Student: The target is a G domain-containing protein from Vibrio, possibly just one domain of it: MFNSLKKSLYDFITPSKDEEIIKANDKLKDIVPTLWLFGKTGAGKSSLVKYITKQDDVEVGNGFMPCTKVSSIFPFPSDKPIVSFLDTRGLCEASYDPTEDIEHLSIDSNVILLVMRLDDPSQKDILSSLKKVKKSKSKKILTNHLIVIHTFCSQLSEEDRNRMITLQNSEVEKVWGSNFKSTHVDFDSLENIDALNQLLVDELPLVSEALFFADDEGDNFAYSRLKKDIIWYSLAAGAADAIPVAGAFTVPTIQGKMLYDLAAKLDLEWNKKEFLEFTGSLGTTIAIQFGASFLIRQATKFIPVYGQTAGAAISASVGFAATFALGKAACLYMCYKKKGVAVNSDELQRVFKEAFDSKKDEKTS

The starting design is a minibinder of 71 residues: MSKFEKFEKYVDMTAKEIKKLREFFKNNPDFNEDDPEKYKEYLKLAKKLEKIVKAFEAFVKEFTKELEKNQ

Predicted complex (target, then binder):
Amino acid sequence: MFNSLKKSLYDFITPSKDEEIIKANDKLKDIVPTLWLFGKTGAGKSSLVKYITKQDDVEVGNGFMPCTKVSSIFPFPSDKPIVSFLDTRGLCEASYDPTEDIEHLSIDSNVILLVMRLDDPSQKDILSSLKKVKKSKSKKILTNHLIVIHTFCSQLSEEDRNRMITLQNSEVEKVWGSNFKSTHVDFDSLENIDALNQLLVDELPLVSEALFFADDEGDNFAYSRLKKDIIWYSLAAGAADAIPVAGAFTVPTIQGKMLYDLAAKLDLEWNKKEFLEFTGSLGTTIAIQFGASFLIRQATKFIPVYGQTAGAAISASVGFAATFALGKAACLYMCYKKKGVAVNSDELQRVFKEAFDSKKDEKTS
Amino acid sequence: MSKFEKFEKYVDMTAKEIKKLREFFKNNPDFNEDDPEKYKEYLKLAKKLEKIVKAFEAFVKEFTKELEKNQ
């Protein structure tokens, strides 16, 4: 009875054409942001990057731009990146010209992270450089968002802290205008870190989801080895899900390519038989809910009423969540197959449900 | 027709109409609303898909309630 459902889903999502994957990959540049780090040496840029990436081996100045006077771009992860950091040198120099740095930005979804110590009143040179960026009139800058992060807040009393935040935001407004978000934090004490987390979730929801799951330890060794690939395919599916009708067809192809790639990296065959066994192990209710939700979601992109109302707020997140859940469950299934043991369907269903129903905006860890 | 067979029919119908729309956009990469013949063709495909999706949504809501009751 369910064999026809599984066969129809297999035929629908089986990758048959790399052209759709290539189109999704070309659009990833529009979705995977460049986070442009602005700030004086010692302002907390390295601490911010360590916090975002959960990488303890990133050093201030040494991890990004050791002994170079040229701007550098740092993709993270280095293979199949989910975000890029642009670390600019010479921001305090009067001769600073943003032209080359702007060329490193993605087409869309760029963010300027301005990092300012609350106990440092001397921000004029950084703000002058920020003004030069604002004046560039590049299309890439017109889509940029500015986020101001006031650091070292634990070094000041609450009253002095609030006064300095107001002063620094006023100075930023003079050069950038009022269209920016700000928060304060102390990376040593972790004071107000929850506000920083919430700001990143609000302003960069797809990237925040990807970064959150990059830190997930997972349920098994296969997932721990392959989670970067799963996140990358989930980003690609999220990007494809967010693209207008012409680009929207690639999500099933991306998911099928992901499953094939994961199996290959575990030295497992992945054909129609394995796909049917995998989907059967997810159980009848989950297979029906997943299959229906997936197809209805893809269909609504072609229907004007649904496209205007249903897809506006959470389209990319649904594509990401569906692909991530599929990949995480597939890793567990492949682990059972690799070990030659019977598939535990209850555990597989739990892993899929937890990953699919994950509310990335509600998680704080 | 059983509810499982009906579900399979909805899946097949939905996938078939999505494939037709995929082919439409592949064959018309510069498509816009200003071409009245192509726009009419698009609306015909989209309207058929809309009817199927609405019926499928209603069916899935009922069917999943039955499955949850039997767990």
């Amino acid at each position: 009875m369910f064999n026809s459902l599984k066969k129809s889903l297999y035929d629908f999502i089986t990758p048959s054409k790399d052209e759709e994957i290539i189109k999704a990959n070309d659009k990833l540049k529009d979705i995977v942001p460049t986070l442009w780090l602005f700030g004086k040496t010692g302002a907390g840029k390295s601490s911010l990057v360590k916090y975002i990436t959960k990488q303890d081996d990133v050093e201030v100045g040494n991890g990004f731009m050791p002994c170079t006077k040229v701007s550098s771009i740092f993709p993270f992860p280095s293979d199949k990146p989910i975000v890029s950091f642009l670390d600019t040198r010479g921001l305090c120099e009067a001769s600073y010209d943003p032209t080359e740095d702007i060329e490193h930005l993605s087409i869309d979804s760029n963010v300027i992270l301005l990092v300012m110590r609350l106990d440092d009143p001397s921000q004029k040179d950084i703000l002058s450089s920020l003004k030069k960026v604002k004046k560039s009139k590049s299309k890439k800058i017109l889509t940029n968002h500015l986020i101001v992060i006031h650091t070292f807040c634990s070094q000041l009393s609450e009253e002095d802290r609030n006064r300095m935040i107001t002063l620094q935001n006023s100075e930023v407004e003079k050069v950038w205008g009022s269209n920016f978000k700000s928060t304060h934090v102390d990376f040593d004490s972790l004071e107000n870190i929850d506000a920083l987390n919430q700001l990143l979730v609000d302003e960069l929801p797809l990237v925040s989801e990807a970064l959150f799951f990059a830190d997930d330890e997972g349920d098994n060794f296969a997932y721990s080895r392959l989670k970067k690939d799963i996140i990358w395919y989930s980003l690609a599916a999220g990007a494809a899900d967010a693209i207008p009708v012409a680009g929207a067809f690639t999500v099933p192809t991306i998911q099928g390519k992901m499953l094939y790639d994961l199996a290959a990296k575990l030295d497992l065959e992945w054909n129609k038989k394995e796909f049917l066994e995998f989907t059967g192990s997810l159980g009848t209710t989950i297979a029906i809910q997943f299959g229906a939700s997936f197809l209805i979601r893809q269909a609504t992109k072609f229907i004007p009423v649904y496209g205007q109302t249903a897809g506006a707020a959470i389209s990319a997140s649904v594509g990401f969540a569906a692909t991530f859940a599929l990949g995480k469950a597939a890793c567990l299934y492949m682990c059972y197959k690799k070990k030659g043991v019977a598939v535990n369907s209850d555990e597989l269903q739990r892993v899929f449900k937890e990953a699919f129903d994950s509310k990335k905006d509600e998680k704080t860890s | 027709m059983s509810k499982f067979e009906k579900f399979e029919k909805y899946v097949d119908m939905t996938a078939k109409e999505i494939k037709k729309l995929r082919e439409f956009f592949k064959n018309n990469p510069d498509f816009n609303e200003d071409d009245p013949e192509k726009y009419k063709e698009y609306l015909k495909l989209a309207k058929k898909l809309e009817k199927i999706v609405k019926a499928f949504e209603a069916f899935v809501k009922e069917f999943t309630k039955e499955l949850e009751k039997n767990q």

How does it sit?

Tutor: All structures and outcomes here are model predictions, and none has been measured experimentally. The binder lays two helices against a mostly nonpolar surface. On helix 1, F4, F7 and V11 cover the target's F2, L5, I288 and L295, while I18, L21 and F25 gather around its A299 and F302. On helix 2, L49, V53, F56, V60 and F63 follow the target from F302 back to I288. The binder's Y42 hydrogen-bonds to the backbone of target F302, and its E57 to target Y306.

Student: What happens with D12S and K26E?

Tutor: Predicted affinity is about the same, so the starting design remains the running best. D12 only grazes the target's S8, and serine makes no lasting contact. Neither does position 26, with either charge, which probably explains the indifference.

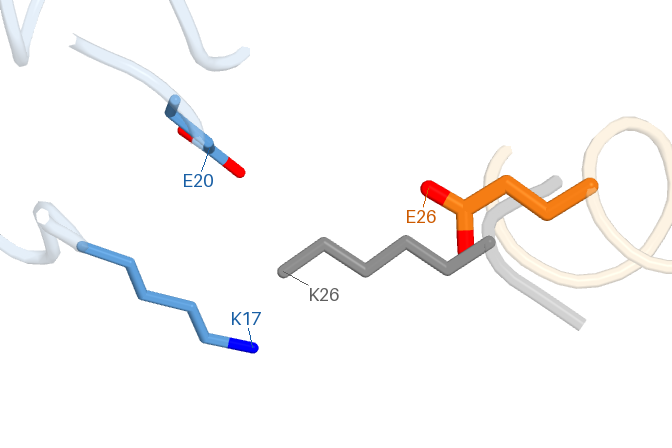
K26E is shown near target K17 and E20, with the old side chain gray, the new one orange and target residues blue. Dashes in these pictures mark polar contacts in a single prediction; the discussion ignores those that don't recur across predictions.

Student: And I18F, on helix 1?

Tutor: That lowers predicted affinity. I18 rests against the target's Q298 and A299, whereas the variant has no reliable pose. A rigid ring may fit poorly where the shorter, branched isoleucine sits.

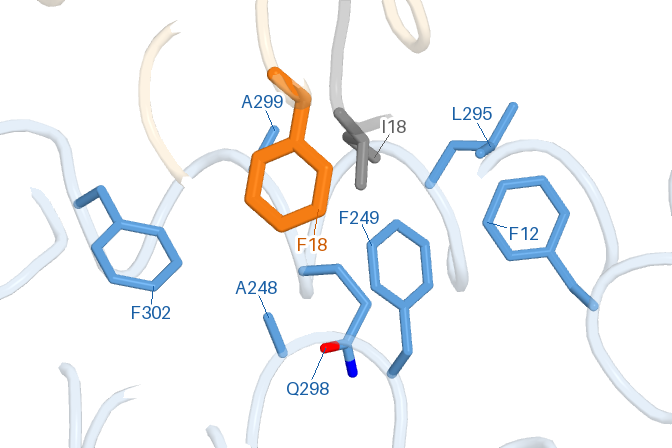
I18F is shown with target residues including Q298, A299 and F302.

Student: What about L49F with E50A, on helix 2?

Tutor: Predicted affinity is lower. L49 lies against the target's A299 and F302, and E50 against its I303. One change adds bulk and the other removes it, but the variant cannot be placed with confidence, and I cannot separate their effects.

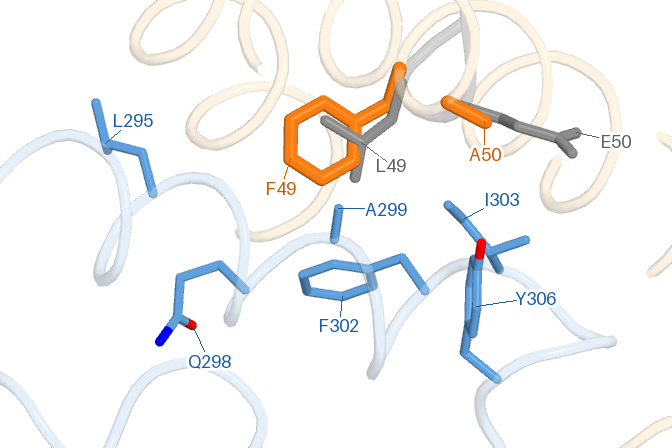
L49F and E50A are shown near target A299, F302 and I303.

Student: How do F7L and V11I fare together?

Tutor: They give lower predicted affinity. F7 covers the target's L5 and I288, and V11 its L5 and L295. Both positions stay hydrophobic, yet no clear pose emerges, suggesting that shape matters as well as greasiness at one or both.

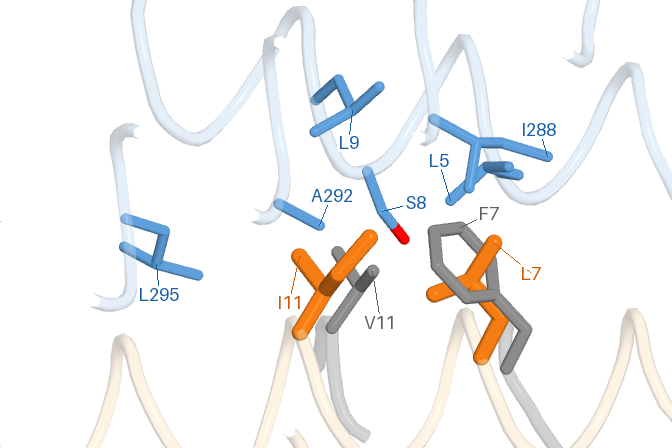
F7L and V11I are shown with target residues including L5, I288 and L295.

Student: Suppose we take R22L and E50V.

Tutor: Predicted affinity falls. R22 brushes the target's F12, and E50 leans on its I303. Nonpolar replacements might seem to suit such partners, but the variant's placement is uncertain, and the contacts do not explain the loss.

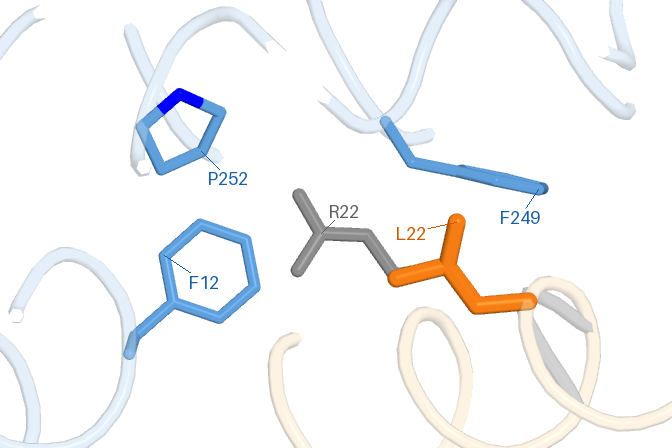
R22L is shown near target F12, F249 and P252, with the variant laid onto the earlier design's pose.

Student: What do L49T and E57A do?

Tutor: They leave predicted affinity essentially unchanged. The smaller T49 meets the target's I303 instead of A299 and F302. A57 loses the hydrogen bond to target Y306 and scarcely reaches I296, while the binder's E68 gains contact with target T285. Either that bond contributes little or other adjustments offset it. Neither change is kept.

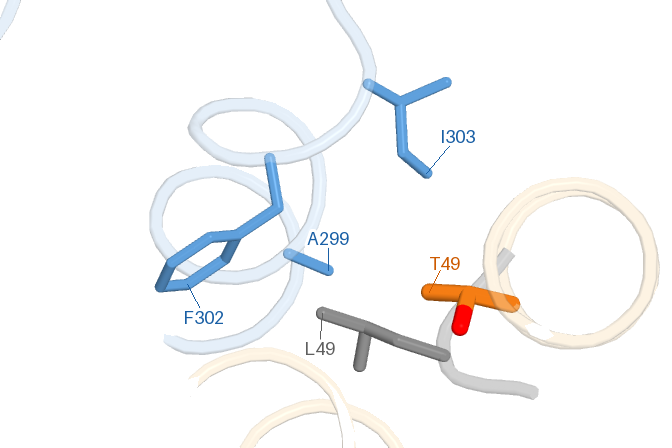
L49T is shown beside target A299, F302 and I303.

Student: And E8I with L67P?

Tutor: Predicted affinity is lower for that pair. E8 sits against the target's S4, and L67 lightly touches its T285 and I288. The variant has no dependable pose. Proline lacks the backbone NH that a helix needs and could disturb helix 2, although E8I may also contribute.

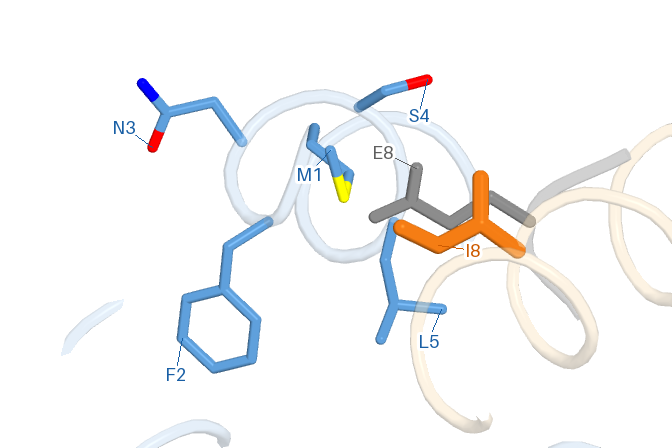
E8I is shown beside the target's M1, F2, N3, S4 and L5.

Student: What if L49F comes with D12N?

Tutor: Predicted affinity drops, and the pose is unresolved. D12 has only its glancing contact with target S8, while L49 sits on target A299 and F302. I suspect the phenylalanine, shared with an earlier variant that also falls, but neither tests it alone.

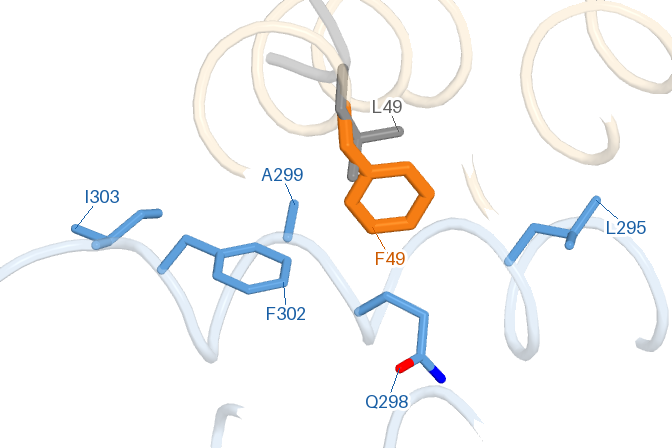
L49F is shown with target L295, Q298, A299, F302 and I303.

Student: How about L21F?

Tutor: Predicted affinity holds roughly level. The ring lies on the target's F302 just as leucine does, while the binder's V53 loses touch with target I296. There seems to be room here, but the added bulk finds no new partner. The starting design is still the running best.

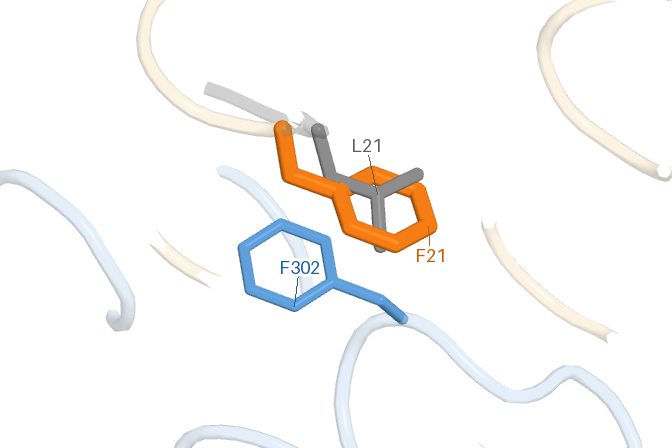
L21F is shown next to target F302.

Student: What does A15F do?

Tutor: Predicted affinity is much higher, and this variant becomes the running best. A15, on helix 1, has no steady contact. F15 reaches the target's F12, I13, K272 and L295, a hydrophobic setting if you include lysine's long carbon chain.

The pose also shifts. The binder's F4 gains target G280 and A287, and its F7 gains L276, while its T14, I18 and L21 let go of target L295, Q298 and F302, respectively. The benefit plausibly comes both from filling an unused patch and from reseating the helix.

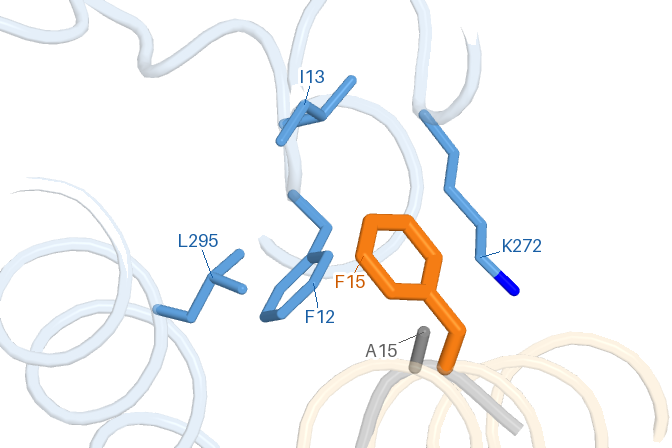
A15F is shown with target F12, I13, K272 and L295, with the old binder laid onto the new pose.

Student: With F15 in place, what about E57D?

Tutor: There is little difference in predicted affinity. E57 hydrogen-bonds to the target's Y306 and touches T309, whereas the shorter D57 touches A310 and bonds to the backbone of G311. The binder's R22 and A46 also pick up target L9 and P304, respectively. It looks like an even trade, and E57 stays.

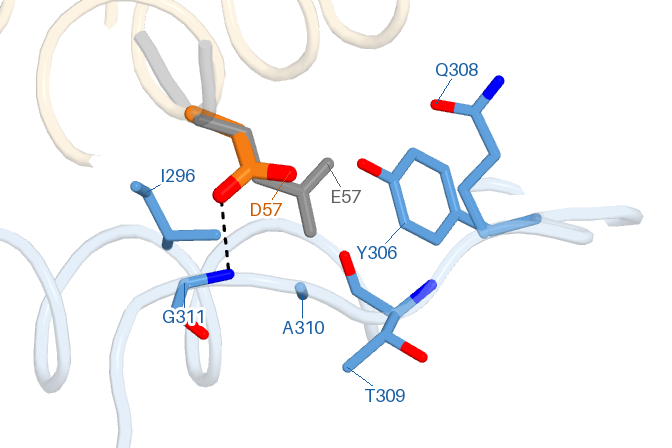
E57D is shown with target residues including Y306, T309, A310 and G311.

Student: And L49F by itself?

Tutor: Predicted affinity is far lower. In the running best, L49 nestles against the target's A299 and I303, and with phenylalanine no convincing pose remains. This isolates the change and supports the suspicion that the ring is too bulky here.

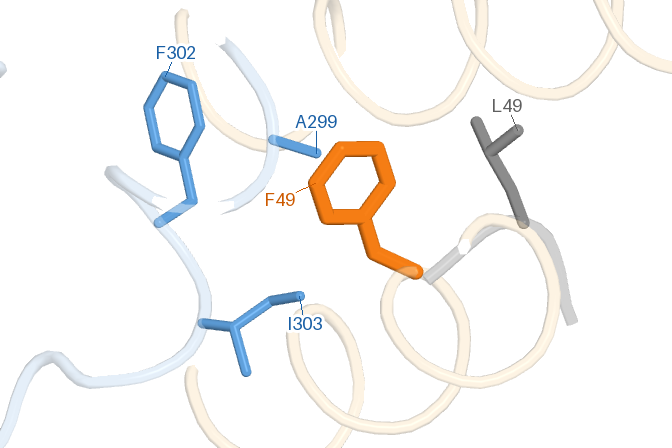
L49F is shown beside target A299, F302 and I303.

Student: What comes of F7Y with K19E?

Tutor: Predicted affinity is higher, and both changes join the running best. Y7 keeps the phenylalanine's contacts with the target's L276, A287, I288, G291 and A292, and adds hydrogen bonds to T279 and the backbone of A287. The binder's R22 also gains target L9. Position 19 has no steady contact before or after. The new hydroxyl, with polar partners within reach, is the likelier cause, though no variant separates the two changes.

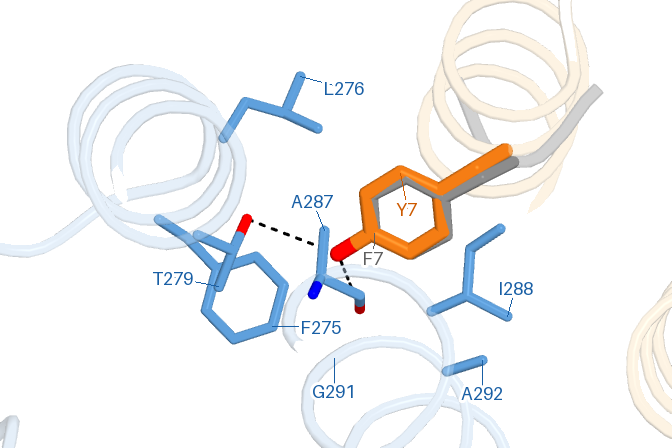
F7Y is shown with target residues including L276, T279, A287 and I288.

Student: How does E50A fare alongside T64V?

Tutor: Predicted affinity is much lower than for the running best. E50 lies against the target's I303 and Y306, and alanine retains only I303. T64 makes no lasting contact, and valine just skims target T285 and Q289.

The binder also moves. Its F4 loses target G280 and A287, and its Y7 loses L276, undoing contacts gained with A15F. New contacts, from Y7 to the backbone of target I288 and from I18 to target Q298 and A299, apparently do not compensate. Either change could be responsible.

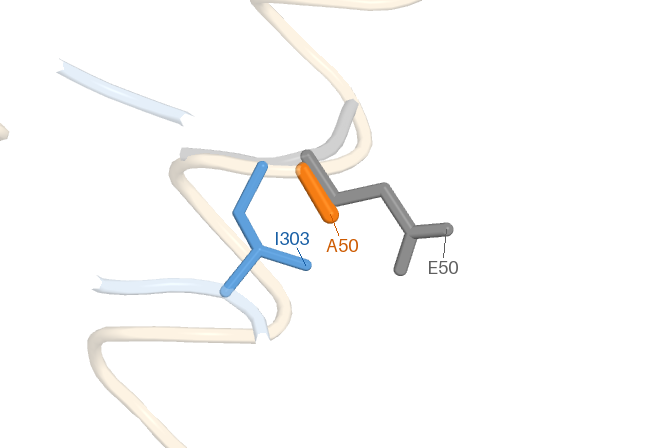
E50A is shown near target I303, with the old binder laid onto the new pose.

Student: What about L49F paired with F59L?

Tutor: The pair lowers predicted affinity sharply and leaves no trustworthy pose. L49 now touches the target's F302 and I303, and F59 its I288. Since L49F alone brings a large drop, this says little about F59L.

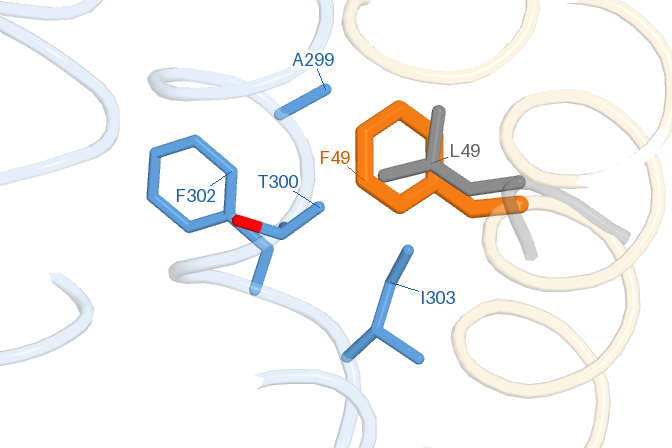
L49F is shown near target A299, T300, F302 and I303, with the variant laid onto the earlier design's pose.

Student: And I18F with L49T?

Tutor: Predicted affinity is far lower. F18 keeps isoleucine's partners, the target's L9, F12 and F302, while T49 holds target I303 but loses F302. Farther away, the binder's Y7 loses target L276, and its F25 and Y42 lose target L5. I18F is unfavorable alone in the starting design, where L49T with E57A is tolerated, so the ring may be disturbing the fit. The pose differs now, though, and threonine may share the blame.

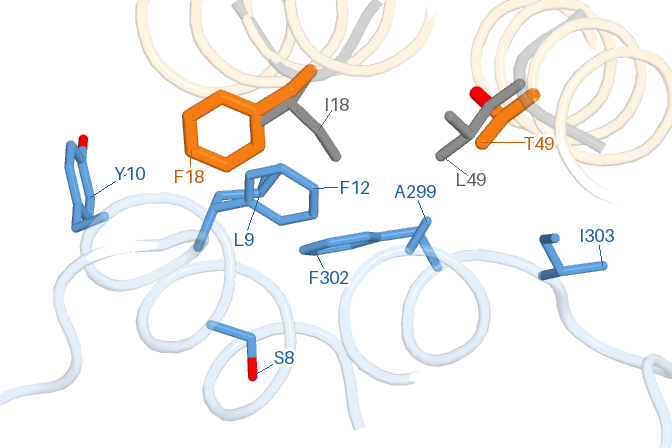
I18F and L49T are shown with target residues including L9, F12, F302 and I303.

Student: Which design is best overall?

Tutor: The one carrying F7Y, A15F and K19E, which has a confidently modelled interface and much higher predicted affinity than the start: MSKFEKYEKYVDMTFKEIEKLREFFKNNPDFNEDDPEKYKEYLKLAKKLEKIVKAFEAFVKEFTKELEKNQ

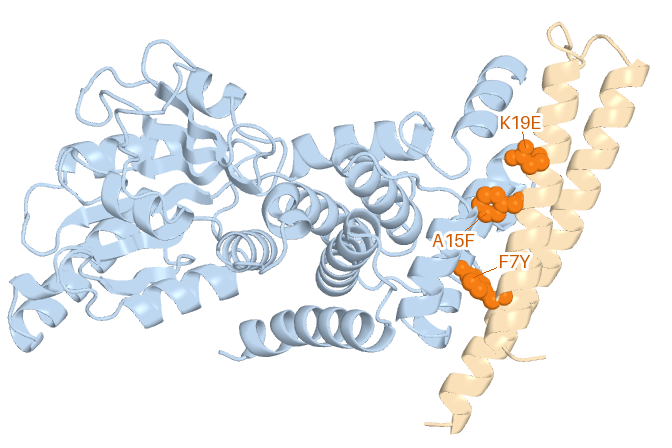
The final complex is shown with the target pale blue, the binder pale orange and side chains that differ from the start as orange spheres.

Student: So what does this target want from a binder?

Tutor: The predictions favor a broad hydrophobic face with aromatic rings in particular places. The clearest is phenylalanine at binder position 15, against the target's F12, I13, K272 and L295. Tyrosine appears to suit position 7, packing between target L276 and I288 while bonding to T279 and the A287 backbone.

Around these, the binder's F4 covers target G280, T284 and A287, and its D12 forms a salt bridge with target K272. Its F25, F31, Y39 and Y42 surround target F2, and its F56, F59, V60 and F63 line the target from T284 to I296. These contacts are modelled, but their individual worth is untested.

Near target F302 and I303, the predictions favor keeping the binder's medium-sized aliphatic I18 and L49 and avoiding phenylalanine at either position. More tentatively, they favor the long glutamate at binder position 50, since every variant replacing it has lower predicted affinity, always alongside another change. Proline within a helix also looks risky, while binder positions 21, 26 and 57 seem more forgiving.